Target, an AraC-type DNA-binding protein from Paenibacillus, possibly one domain of it: MEIPYAEGINVESVSLYVGVNRTHFTKQFSKAYGITPVQYIQQLKMGEAKRLLAQTGYTLSEIASSIGFPDLFSFSKAFKKNMGVAPKQYRSQLISGQRESND
Starting binder, a minibinder of 93 residues: SIKGPVKFVAKYLRSVLDSGGRISREELKEFLSFVNLLVEVLRNEHEPTEVLKEFERLLEEMSSVLRRVVEKGGISEDEVRALRRIVERIFSQ

Here is the predicted structure of the unmutated complex.
């Protein structure tokens, strides 16, 4: 039988008492996923960007806005850093790959 | 996929609740900030499935409870029960 922990959880007291507060969550997450929680979120955003680039006619600016980037430049930079190519090039490569360009 | 991180969040929270465990205000704030980032990702999902809509709602509830816990520096029995219910709902998806 599990007992409620209302008296056992004291956020303020635990912080002061432990004195070795570390990002225990971040360490466990990174061990499980091989990257930090923030990096994982960025990968999720880039995955959604890839889907939108492939499956919609949204402009690059519309995609950037829809996944929480303040502008196209910041989105393009993050996308290229994570994917190795700019978003426009990525979309172009998908079109070429789908048709198996003969030219 | 976002489902994995959502379930990881639920598993981590359950372990904190089960241990009666020590969690600093700073770690709880960091955890809460990640929950909020997941909510942002879920809110921005184009054409979300029913599972993803439910995850968004459950994480919004989790965020609301945890924000109050951080603010007051403690957790009530009702809040523990609410968080456990949210965790159970996440795992049932």
């Amino acid at each position: 039988m599990e007992i409620p922990y209302a008296e056992g959880i004291n956020v303020e007291s635990v912080s002061l008492y432990v004195g070795v507060n570390r990002t225990h969550f971040t360490k466990q997450f990174s061990k499980a996923y091989g990257i930090t929680p923030v990096q994982y979120i960025q990968q999720l955003k880039m995955g959604e960007a890839k889907r939108l680039l492939a499956q919609t006619g949204y402009t690059l600016s519309e995609i950037a806005s829809s996944i929480g980037f303040p502008d196209l430049f910041s989105f393009s930079k993050a996308f290229k850093k994570n994917m190795g190519v700019a978003p426009k090039q990525y979309r172009s490569q998908l079109i070429s790959g789908q048709r198996e360009s003969n030219d | 996929s976002i489902k994995g991180p959502v379930k990881f969040v639920a598993k981590y929270l359950r372990s904190v609740l089960d241990s009666g465990g020590r969690i600093s205000r700073e770690e709880l704030k960091e955890f809460l900030s990640f929950v909020n980032l997941l909510v942002e990702v879920l809110r921005n999902e184009h054409e979300p499935t029913e599972v993803l809509k439910e995850f968004e709602r459950l994480l919004e509830e989790m965020s609301s409870v945890l924000r109050r816990v951080v603010e007051k520096g403690g957790i009530s029995e009702d809040e523990v029960r609410a968080l456990r219910r949210i965790v159970e709902r996440i795992f049932s998806q």

Proteins of the AraC family are bacterial transcription regulators. No bench work was done: the structures and every effect on binding described here were computed by a model, not measured.

The site on the target was mostly helical and largely greasy. Its center was formed by Phe25, Phe29, Ala32, Tyr33, Pro37, Tyr40, Ile41 and Leu44. Polar and charged groups surrounded it: Glu12, Thr23, His24 and Thr26 on one side, Lys45, Glu48, Arg51 and Ser66 on the other.

The starting binder met this surface mainly with its first two helices. From helix 1, binder Phe8 lay against target Phe25, Gln28, Phe29, Ala32 and Tyr33, while binder Pro5 sat on target Tyr40. From helix 2, binder Phe34 reached target Phe25, Phe29, Pro37 and Ile41. Binder Glu27 and Glu30 made hydrogen bonds around target residues 24 to 26, and binder Glu40 formed a salt bridge with target Lys45. This starting binder was the first current lead.

## Candidate 1: Glu77 to Ser, Arg84 to Pro

Both swaps fell in binder helix 4, where neither Glu77 nor Arg84 had a lasting contact with the target. Upon these swaps, the complex with the target was predicted to form far less readily, so the current lead stayed as it was. The model gave no trustworthy placement for the new side chains, and contacts could not be compared. Proline tends to disrupt helices, so a disturbed fold is a possible reason, though the pair was never separated.

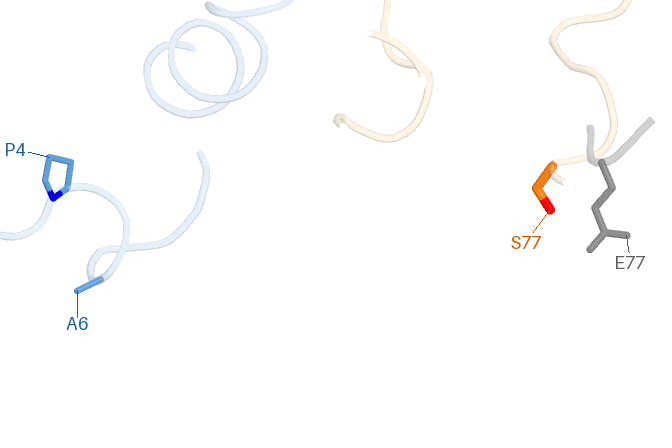
Close-up of binder Glu77 to Ser near target Pro4 and Ala6, with the old side chain gray, the new one orange and the target's residues blue. These views use one predicted model apiece and draw its polar contacts as dashes; some don't hold up in repeat predictions, and the text doesn't count them.

## Candidate 2: Phe8 to Val, Ile75 to Met

Binder Phe8, in helix 1, covered target Phe25, Gln28, Phe29, Ala32 and Tyr33. Binder Ile75, in a loop, rested on target Ile9. In comparison to the current lead, the binder carrying both swaps showed a large predicted loss of affinity for the target, and neither was kept. Again the modelled pose was too uncertain to read. Valine offers much less greasy surface than phenylalanine, which may have mattered at position 8, but the methionine swap came with it.

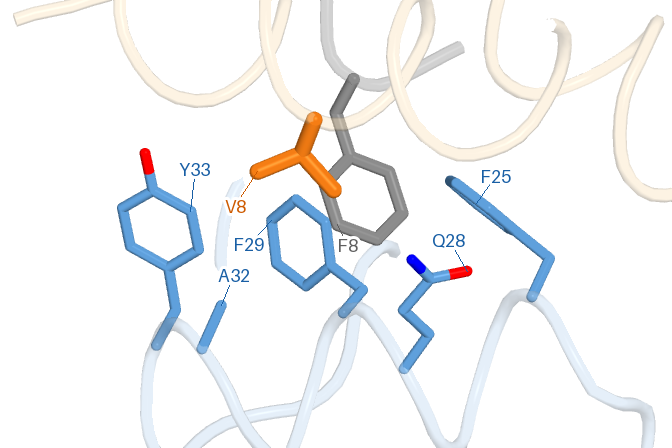
Close-up of binder Phe8 to Val, with target Phe25, Gln28, Phe29, Ala32 and Tyr33.

## Candidate 3: Glu27 to Asp, Glu30 to Asp

Both residues sat in binder helix 2. The side chain of Glu27 made hydrogen bonds to the backbone of target His24 and Phe25 and also lay against His24. Glu30 touched target Thr23 and hydrogen-bonded to Thr26. As for this pair of swaps, the binder ended up binding better by prediction, and both were carried into the current lead.

Asp27 kept the bond to the His24 backbone, while Asp30 now bonded to both Thr23 and Thr26. The pose shifted, and binder Tyr12 gained a hydrogen bond to target His24. Aspartate keeps the negative charge on a shorter side chain, which may have suited this polar edge better.

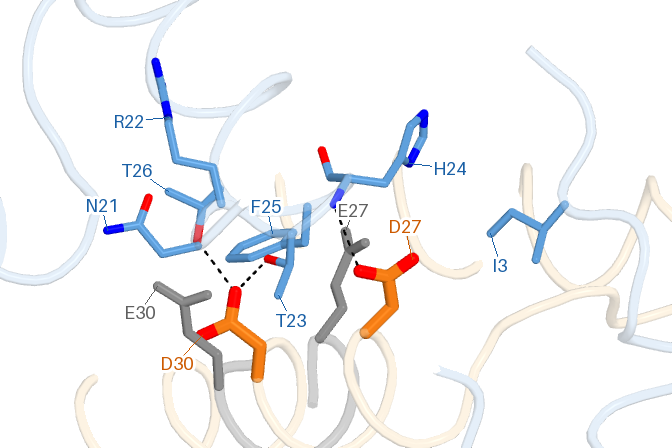
Close-up of binder Glu27 to Asp and Glu30 to Asp, with target Ile3, Asn21, Arg22, Thr23, His24, Phe25 and Thr26.

## Candidate 4: Phe34 to Leu, Gly73 to Ile

Binder Phe34, in the middle of helix 2, packed against target Phe25, Phe29, Pro37 and Ile41. Binder Gly73, in a loop, only grazed target Val11. Applied to this binder, the two swaps were predicted to be strongly detrimental to binding the target. The current lead was unchanged.

Leu34 still reached all four of Phe34's partners, while Ile73 held none. Binder Val41 also lost its contact with target Leu44. Leucine is smaller and has no aromatic ring, so it probably filled the greasy site less well, although Ile73 may have contributed.

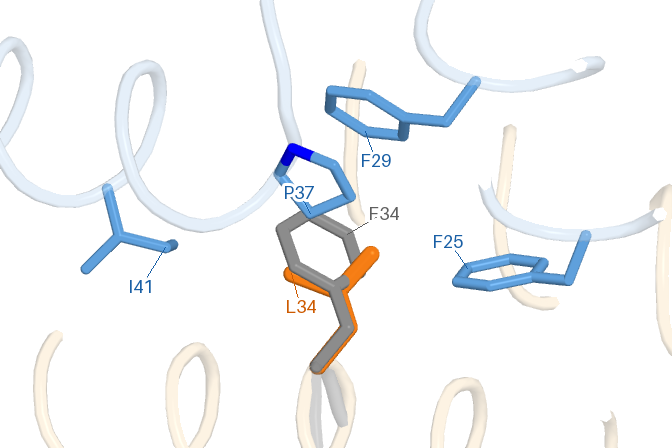
Close-up of binder Phe34 to Leu, with target Phe25, Phe29, Pro37 and Ile41.

## Candidate 5: Phe8 to His, Asp27 to Asn

Phe8 came up again with its broad greasy contact, this time alongside Asp27, whose side chain held the backbone of target His24. Phe8 to His with Asp27 to Asn / the target: unfavorable by prediction, a plain loss. Neither swap was kept.

His8 still met target Phe25, Phe29 and Tyr33 but no longer Gln28 or Ala32. Asn27 bonded to the Phe25 backbone instead of that of His24, and binder Asp30 lost its bond to Thr26. Histidine is smaller and more polar than phenylalanine, a likely handicap on this greasy patch; the loss of charge at position 27 could also have counted.

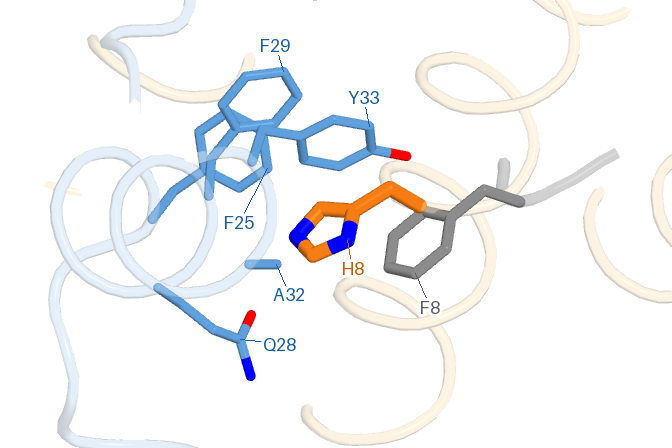
Close-up of binder Phe8 to His, with target Phe25, Gln28, Phe29, Ala32 and Tyr33.

## Candidate 6: Val16 to Ile, Val41 to Gln

Binder Val16, in helix 1, made only a passing contact with target Ile9. Binder Val41, in helix 2, packed against target Ile41 and Leu44. Upon these swaps, the complex was predicted to form about as readily as before, and the current lead was retained.

Ile16 found no lasting partner. Gln41 kept target Ile41 and exchanged Leu44 for Lys45. Binder Leu38 lost its contact with target Ile41, and binder Glu40 lost its salt bridge with Lys45. The contacts do not show why those losses cost so little.

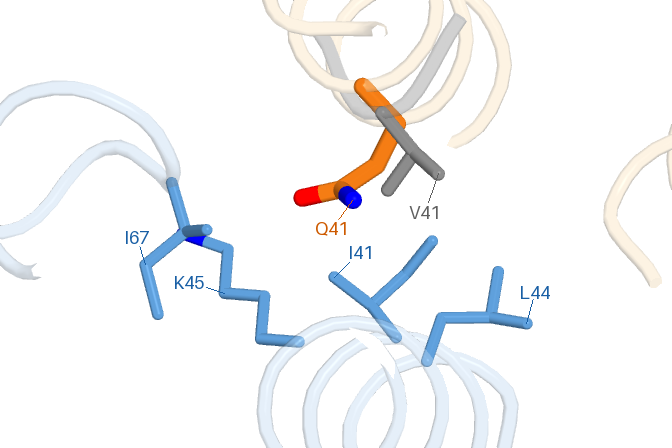
Close-up of binder Val41 to Gln, with target Ile41, Leu44, Lys45 and Ile67.

## Candidate 7: Asp27 to Ser, Glu40 to Val

Both swaps removed a negative charge from binder helix 2. Asp27 held the backbone of target His24, and Glu40 formed the salt bridge with target Lys45. In comparison to the current lead, the binder carrying them showed a large predicted loss of affinity for the target. Both acids stayed in the lead.

Ser27 bonded to the backbone of target Asn21 and Phe25 instead. Val40 only skimmed target Ile67 and Gly68, leaving Lys45 unpaired. The missing charges are the likeliest reason, but the result does not say which one mattered more.

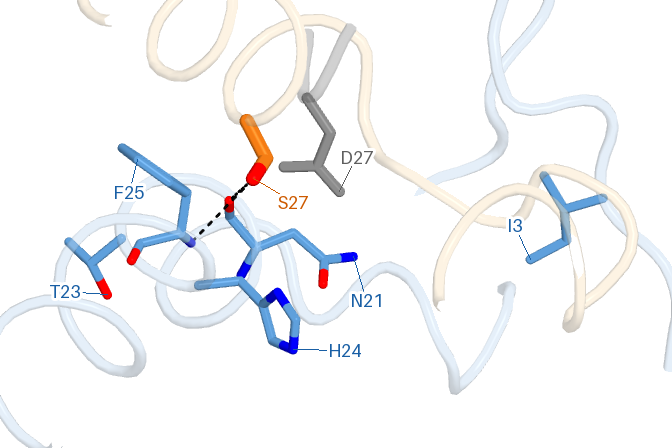
Close-up of binder Asp27 to Ser, with target Ile3, Asn21, Thr23, His24 and Phe25.

## Candidate 8: Gly21 to Tyr, Phe34 to Val

Binder Gly21, in the loop between helices 1 and 2, lightly touched target Gly8 and Asn10. Phe34 still covered target Phe25, Phe29, Pro37 and Ile41. As for these two swaps, the binder ended up binding far worse in the model, and the current lead held.

Val34 kept target Phe25 and Pro37 but lost Phe29 and Ile41, and Tyr21 settled on nothing. Valine is much smaller than phenylalanine and probably left the greasy site underfilled. The bulky Tyr21 may have added to the loss.

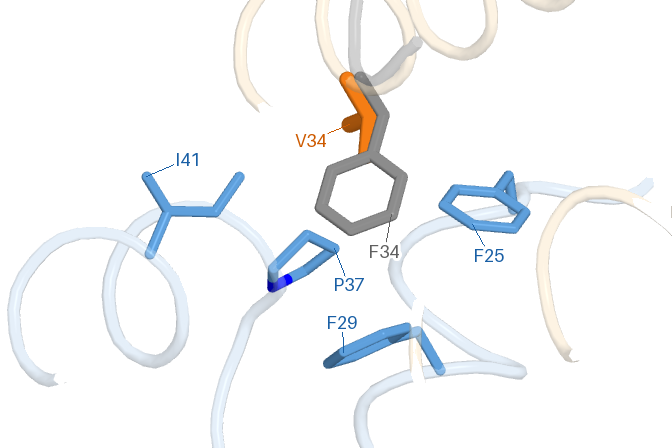
Close-up of binder Phe34 to Val, with target Phe25, Phe29, Pro37 and Ile41.

## Candidate 9: Arg25 to Met, Val70 to Ala

Binder Arg25, at the start of helix 2, lay against target Val11 and Ser13. Binder Val70, in helix 3, had no lasting contact. Applied to this binder, the pair was predicted to be neutral for binding the target, and neither swap was adopted. Met25 lost both of Arg25's partners, and Ala70 gained none. The pose moved somewhat. Arg25's contacts probably contributed little here.

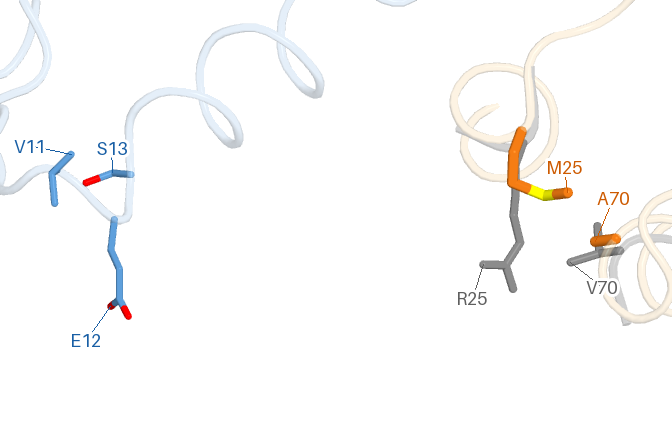
Close-up of binder Arg25 to Met and Val70 to Ala, with target Val11, Glu12 and Ser13.

## Candidate 10: Phe31 to Ile, Leu37 to Ala, Glu45 to Arg, Glu71 to Ala

Three of these four positions touched or neared the target. In binder helix 2, Phe31 packed against target Phe25 and Leu37 against target Ile41. In the loop that followed, binder Glu45 sat close to target Glu48, a like charge. Glu71, in helix 3, had no lasting contact. The four swaps / the target: favorable by prediction, and all four joined the current lead.

Ile31 and Ala37 kept their predecessors' partners. Arg45 formed a salt bridge with target Glu48, though it also lay near the positive Arg51. Elsewhere, binder Val9 gained contact with target Phe25, and binder Tyr12 with Gln28. Trading repulsion for attraction at Glu48 is a plausible reason, but no single swap was isolated.

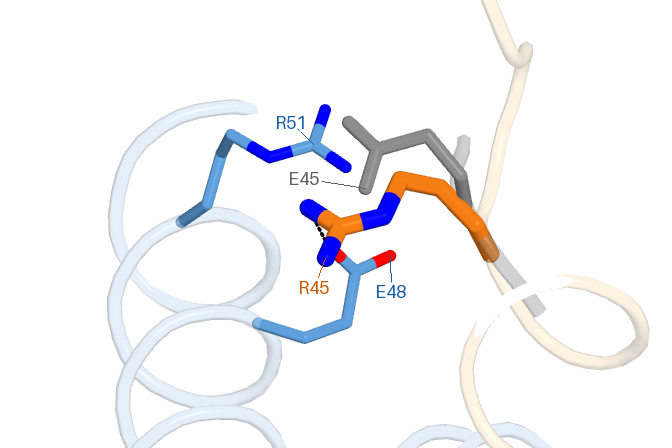
Close-up of binder Glu45 to Arg, with target Glu48 and Arg51.

## Candidate 11: Ser19 to Asn, Glu47 to Arg

Binder Ser19, in helix 1, and Glu47, in the loop after helix 2, both lacked a lasting contact with the target. Upon these swaps, the complex was predicted to form more readily, and both entered the current lead. Asn19 and Arg47 made no lasting contacts either, so the interface does not explain the gain.

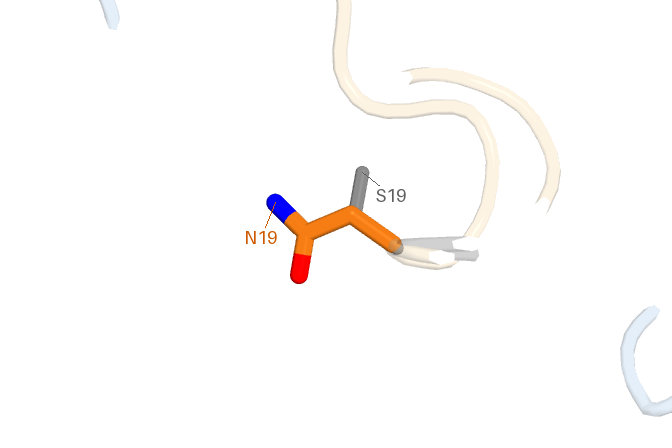
Close-up of binder Ser19 to Asn, with the old binder laid onto the new pose and no target residue close enough to be drawn.

## Candidate 12: Pro5 to Met, Asn44 to Asp

Binder Pro5, in helix 1, packed against target Tyr40. Near the end of helix 2, the side chain of binder Asn44 hydrogen-bonded to the backbone of target Ser66 and lay against that residue. In comparison to the current lead, the binder carrying both swaps showed a large predicted loss of affinity for the target, and the lead kept Pro5 and Asn44.

Met5 actually reached more of the target, adding Phe29 and Tyr33 to Tyr40. Asp44 lost the hydrogen bond and merely skimmed Ser66, Ile67 and Gly68. That lost bond may be the reason, with the share due to Met5 unknown.

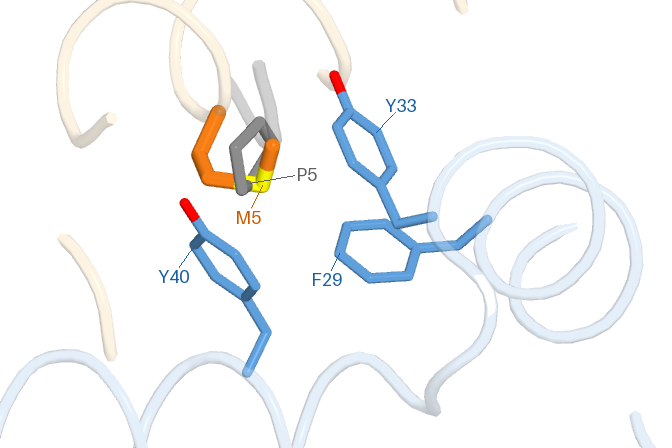
Close-up of binder Pro5 to Met, with target Phe29, Tyr33 and Tyr40.

## Candidate 13: Leu17 to Asn, Ser24 to His

Binder Leu17, in helix 1, had no lasting contact with the target. Binder Ser24, in the loop before helix 2, brushed target Val11, Val14 and Ser15. As for this pair, the binder ended up binding about as well as before by prediction, and the current lead stood. Neither new residue held a target partner. Ser24's light contacts had probably been worth little.

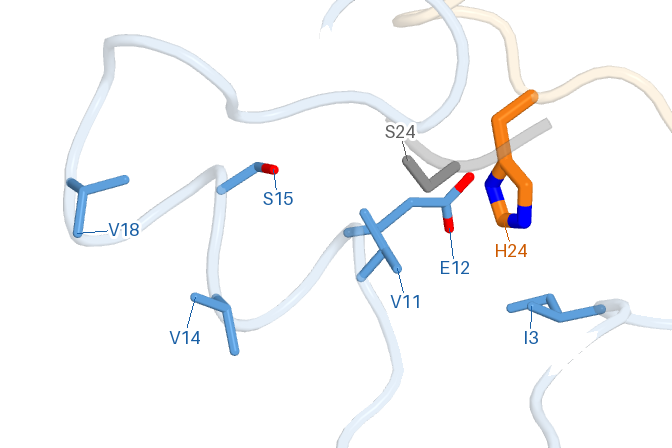
Close-up of binder Ser24 to His, with target Ile3, Val11, Glu12, Val14, Ser15 and Val18.

## Candidate 14: Pro5 to Phe, Leu17 to Met

Pro5, still resting on target Tyr40, was tried with an aromatic side chain, together with a second swap at the contact-free Leu17. Applied to this binder, the pair was predicted to be strongly detrimental to binding the target, and neither was carried forward.

Phe5 reached target Phe29, Tyr33 and Tyr40, and as the pose shifted, binder Ile75 gained target Ile3. Met17 touched nothing. Extra contacts therefore did not rescue the candidate. Phenylalanine, like methionine before it, is bulkier than proline and may have crowded this spot.

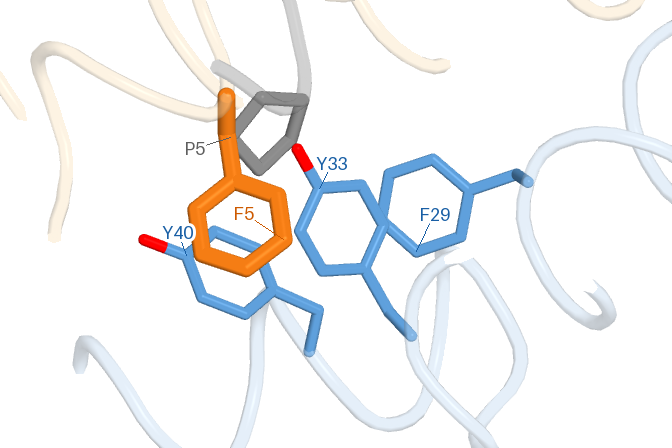
Close-up of binder Pro5 to Phe, with target Phe29, Tyr33 and Tyr40.

## Candidate 15: Ser24 to Tyr, Phe34 to Trp

Ser24 had only its light touches on target Val11, Val14 and Ser15, whereas Phe34 kept its four greasy partners. Ser24 to Tyr with Phe34 to Trp / the target: strongly unfavorable by prediction. The current lead did not change.

Trp34 met the same four target residues, and Tyr24 packed against target Glu12, Val14 and Tyr17. But the pose shifted: binder Val9 lost target Phe25, and binder Tyr12 lost target His24. Tryptophan is larger than phenylalanine and may have been too big for the space, though Tyr24 could have helped move the binder.

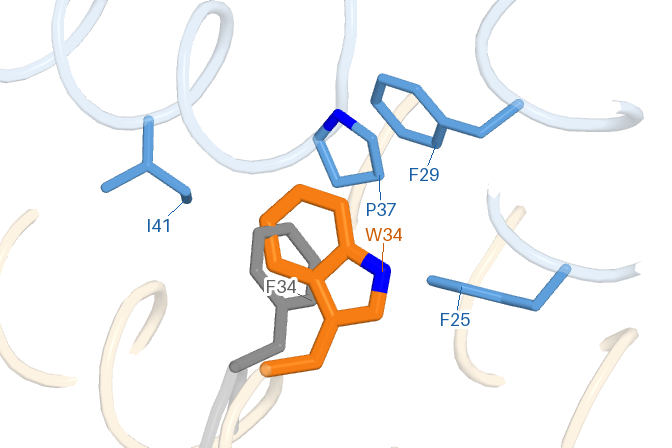
Close-up of binder Phe34 to Trp, with target Phe25, Phe29, Pro37 and Ile41.

## Candidate 16: Asp18 to Leu, Ser24 to Asp, Arg25 to Gln, Glu26 to Met

This group lay around the turn into binder helix 2. Arg25 packed against target Val11 and formed a salt bridge with target Glu12. Ser24 and Glu26 made only glancing contacts, and Asp18 none that lasted. Upon these swaps, the complex was predicted to form about as readily as before, and the current lead was kept.

Leu18, Asp24 and Gln25 had no lasting partners, and Met26 just grazed target Thr23. Even the salt bridge to Glu12 was given up without a clear net cost, which suggests a weak contribution from this edge.

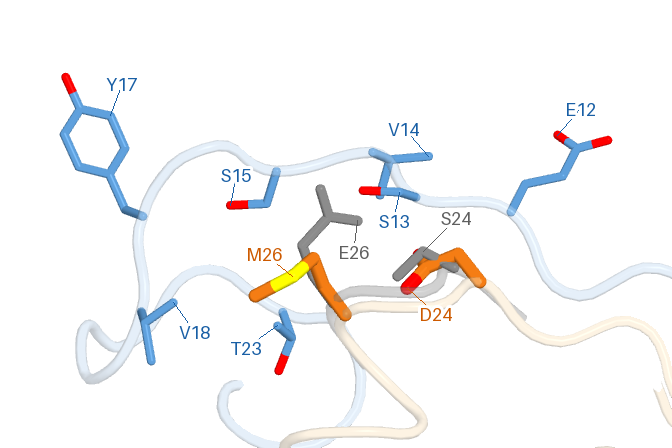
Close-up of binder Glu26 to Met and Ser24 to Asp, with target Glu12, Ser13, Val14, Ser15, Tyr17, Val18 and Thr23.

## Candidate 17: Leu38 to Tyr, Arg84 to Lys

Binder Leu38, in helix 2, packed against target Ile41. Arg84, in helix 4, had no lasting contact. In comparison to the current lead, the binder carrying both swaps showed a large predicted loss of affinity for the target, so Leu38 and Arg84 remained.

Tyr38 touched target Ile41 and Leu44, and binder Pro5 gained Tyr33, but binder Glu40 lost its salt bridge with Lys45. Tyrosine is bulkier and more polar than leucine, a probable mismatch beside these greasy residues.

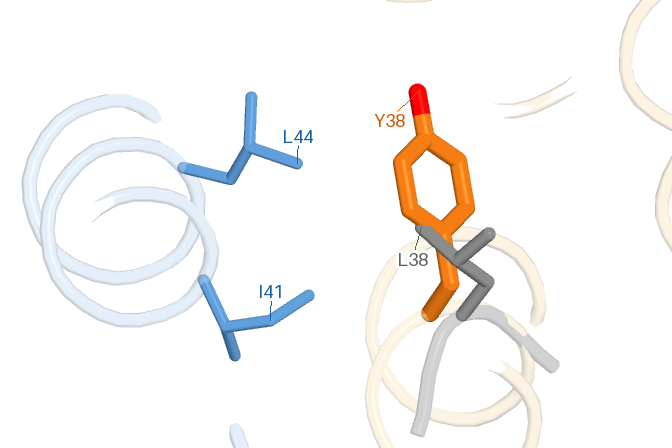
Close-up of binder Leu38 to Tyr, with target Ile41 and Leu44.

## Candidate 18: Arg22 to Lys, Val69 to Ile

Binder Arg22, in the loop before helix 2, lightly touched target Val14, and Val69, in helix 3, had no lasting contact. As for these swaps, the binder ended up binding about as well as before by prediction, and neither was adopted. Lys22 lost the touch on Val14, Ile69 gained nothing, and the pose shifted. Both swaps kept the character of the original residue, in keeping with the small effect.

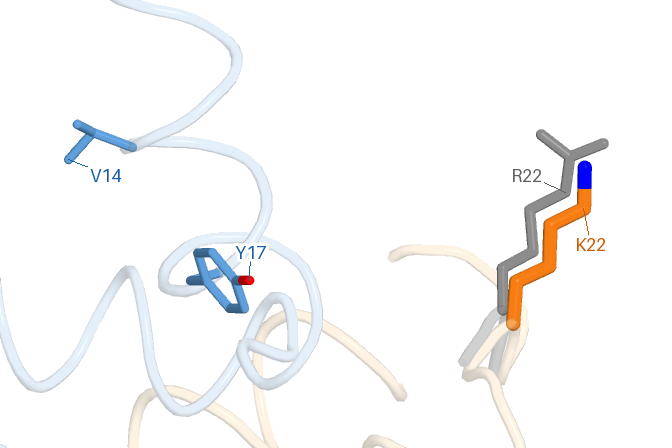
Close-up of binder Arg22 to Lys, with target Val14 and Tyr17.

## The resulting design

The overall best was candidate 11, predicted to bind far better than the starting binder. It carried Ser19 to Asn, Glu27 to Asp, Glu30 to Asp, Phe31 to Ile, Leu37 to Ala, Glu45 to Arg, Glu47 to Arg and Glu71 to Ala.

Final binder: SIKGPVKFVAKYLRSVLDNGGRISREDLKDILSFVNALVEVLRNRHRPTEVLKEFERLLEEMSSVLRRVVAKGGISEDEVRALRRIVERIFSQ

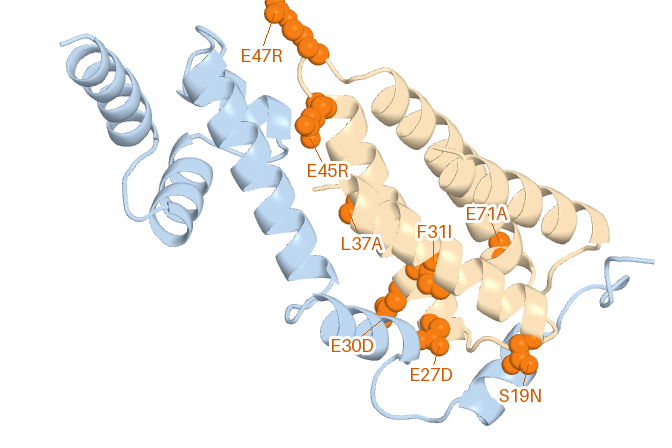
The whole final complex, with the target pale blue, the binder pale orange and the side chains that differ from the start shown as orange spheres.

## What this target wants from a binder

The predictions favor a greasy core on binder helices 1 and 2. Position 34 appears to want phenylalanine: leucine, valine and tryptophan all came with large losses. Phenylalanine is also favored at position 8, where valine and histidine both fared worse. Leucine at 38 and compact proline at 5 look worth keeping. At 31 and 37, the smaller isoleucine and alanine were part of a gain. Nearly all these swaps had companions, so the case for any one position remains an inference.

Around the core, the predictions favor matched polarity. Aspartate suits positions 27 and 30, near target Thr23, His24 and Thr26; uncharged replacements at 27 came with losses. Asparagine at 44 can hold the backbone of target Ser66. Arginine at 45 can pair with target Glu48. Glutamate at 40 can pair with target Lys45, though that bridge was once lost without a predicted penalty.

Positions 22, 25 and 26 looked tolerant, as did 24 toward histidine and aspartate. What the predictions advise against is shrinking or overfilling the site around Phe34, placing like charges together, and risking proline within a helix. Nor should contacts simply be counted: larger side chains at 5 and 38 touched more of the target, yet came with large predicted losses, while the swaps at 19 and 47 came with a gain that no contact explains.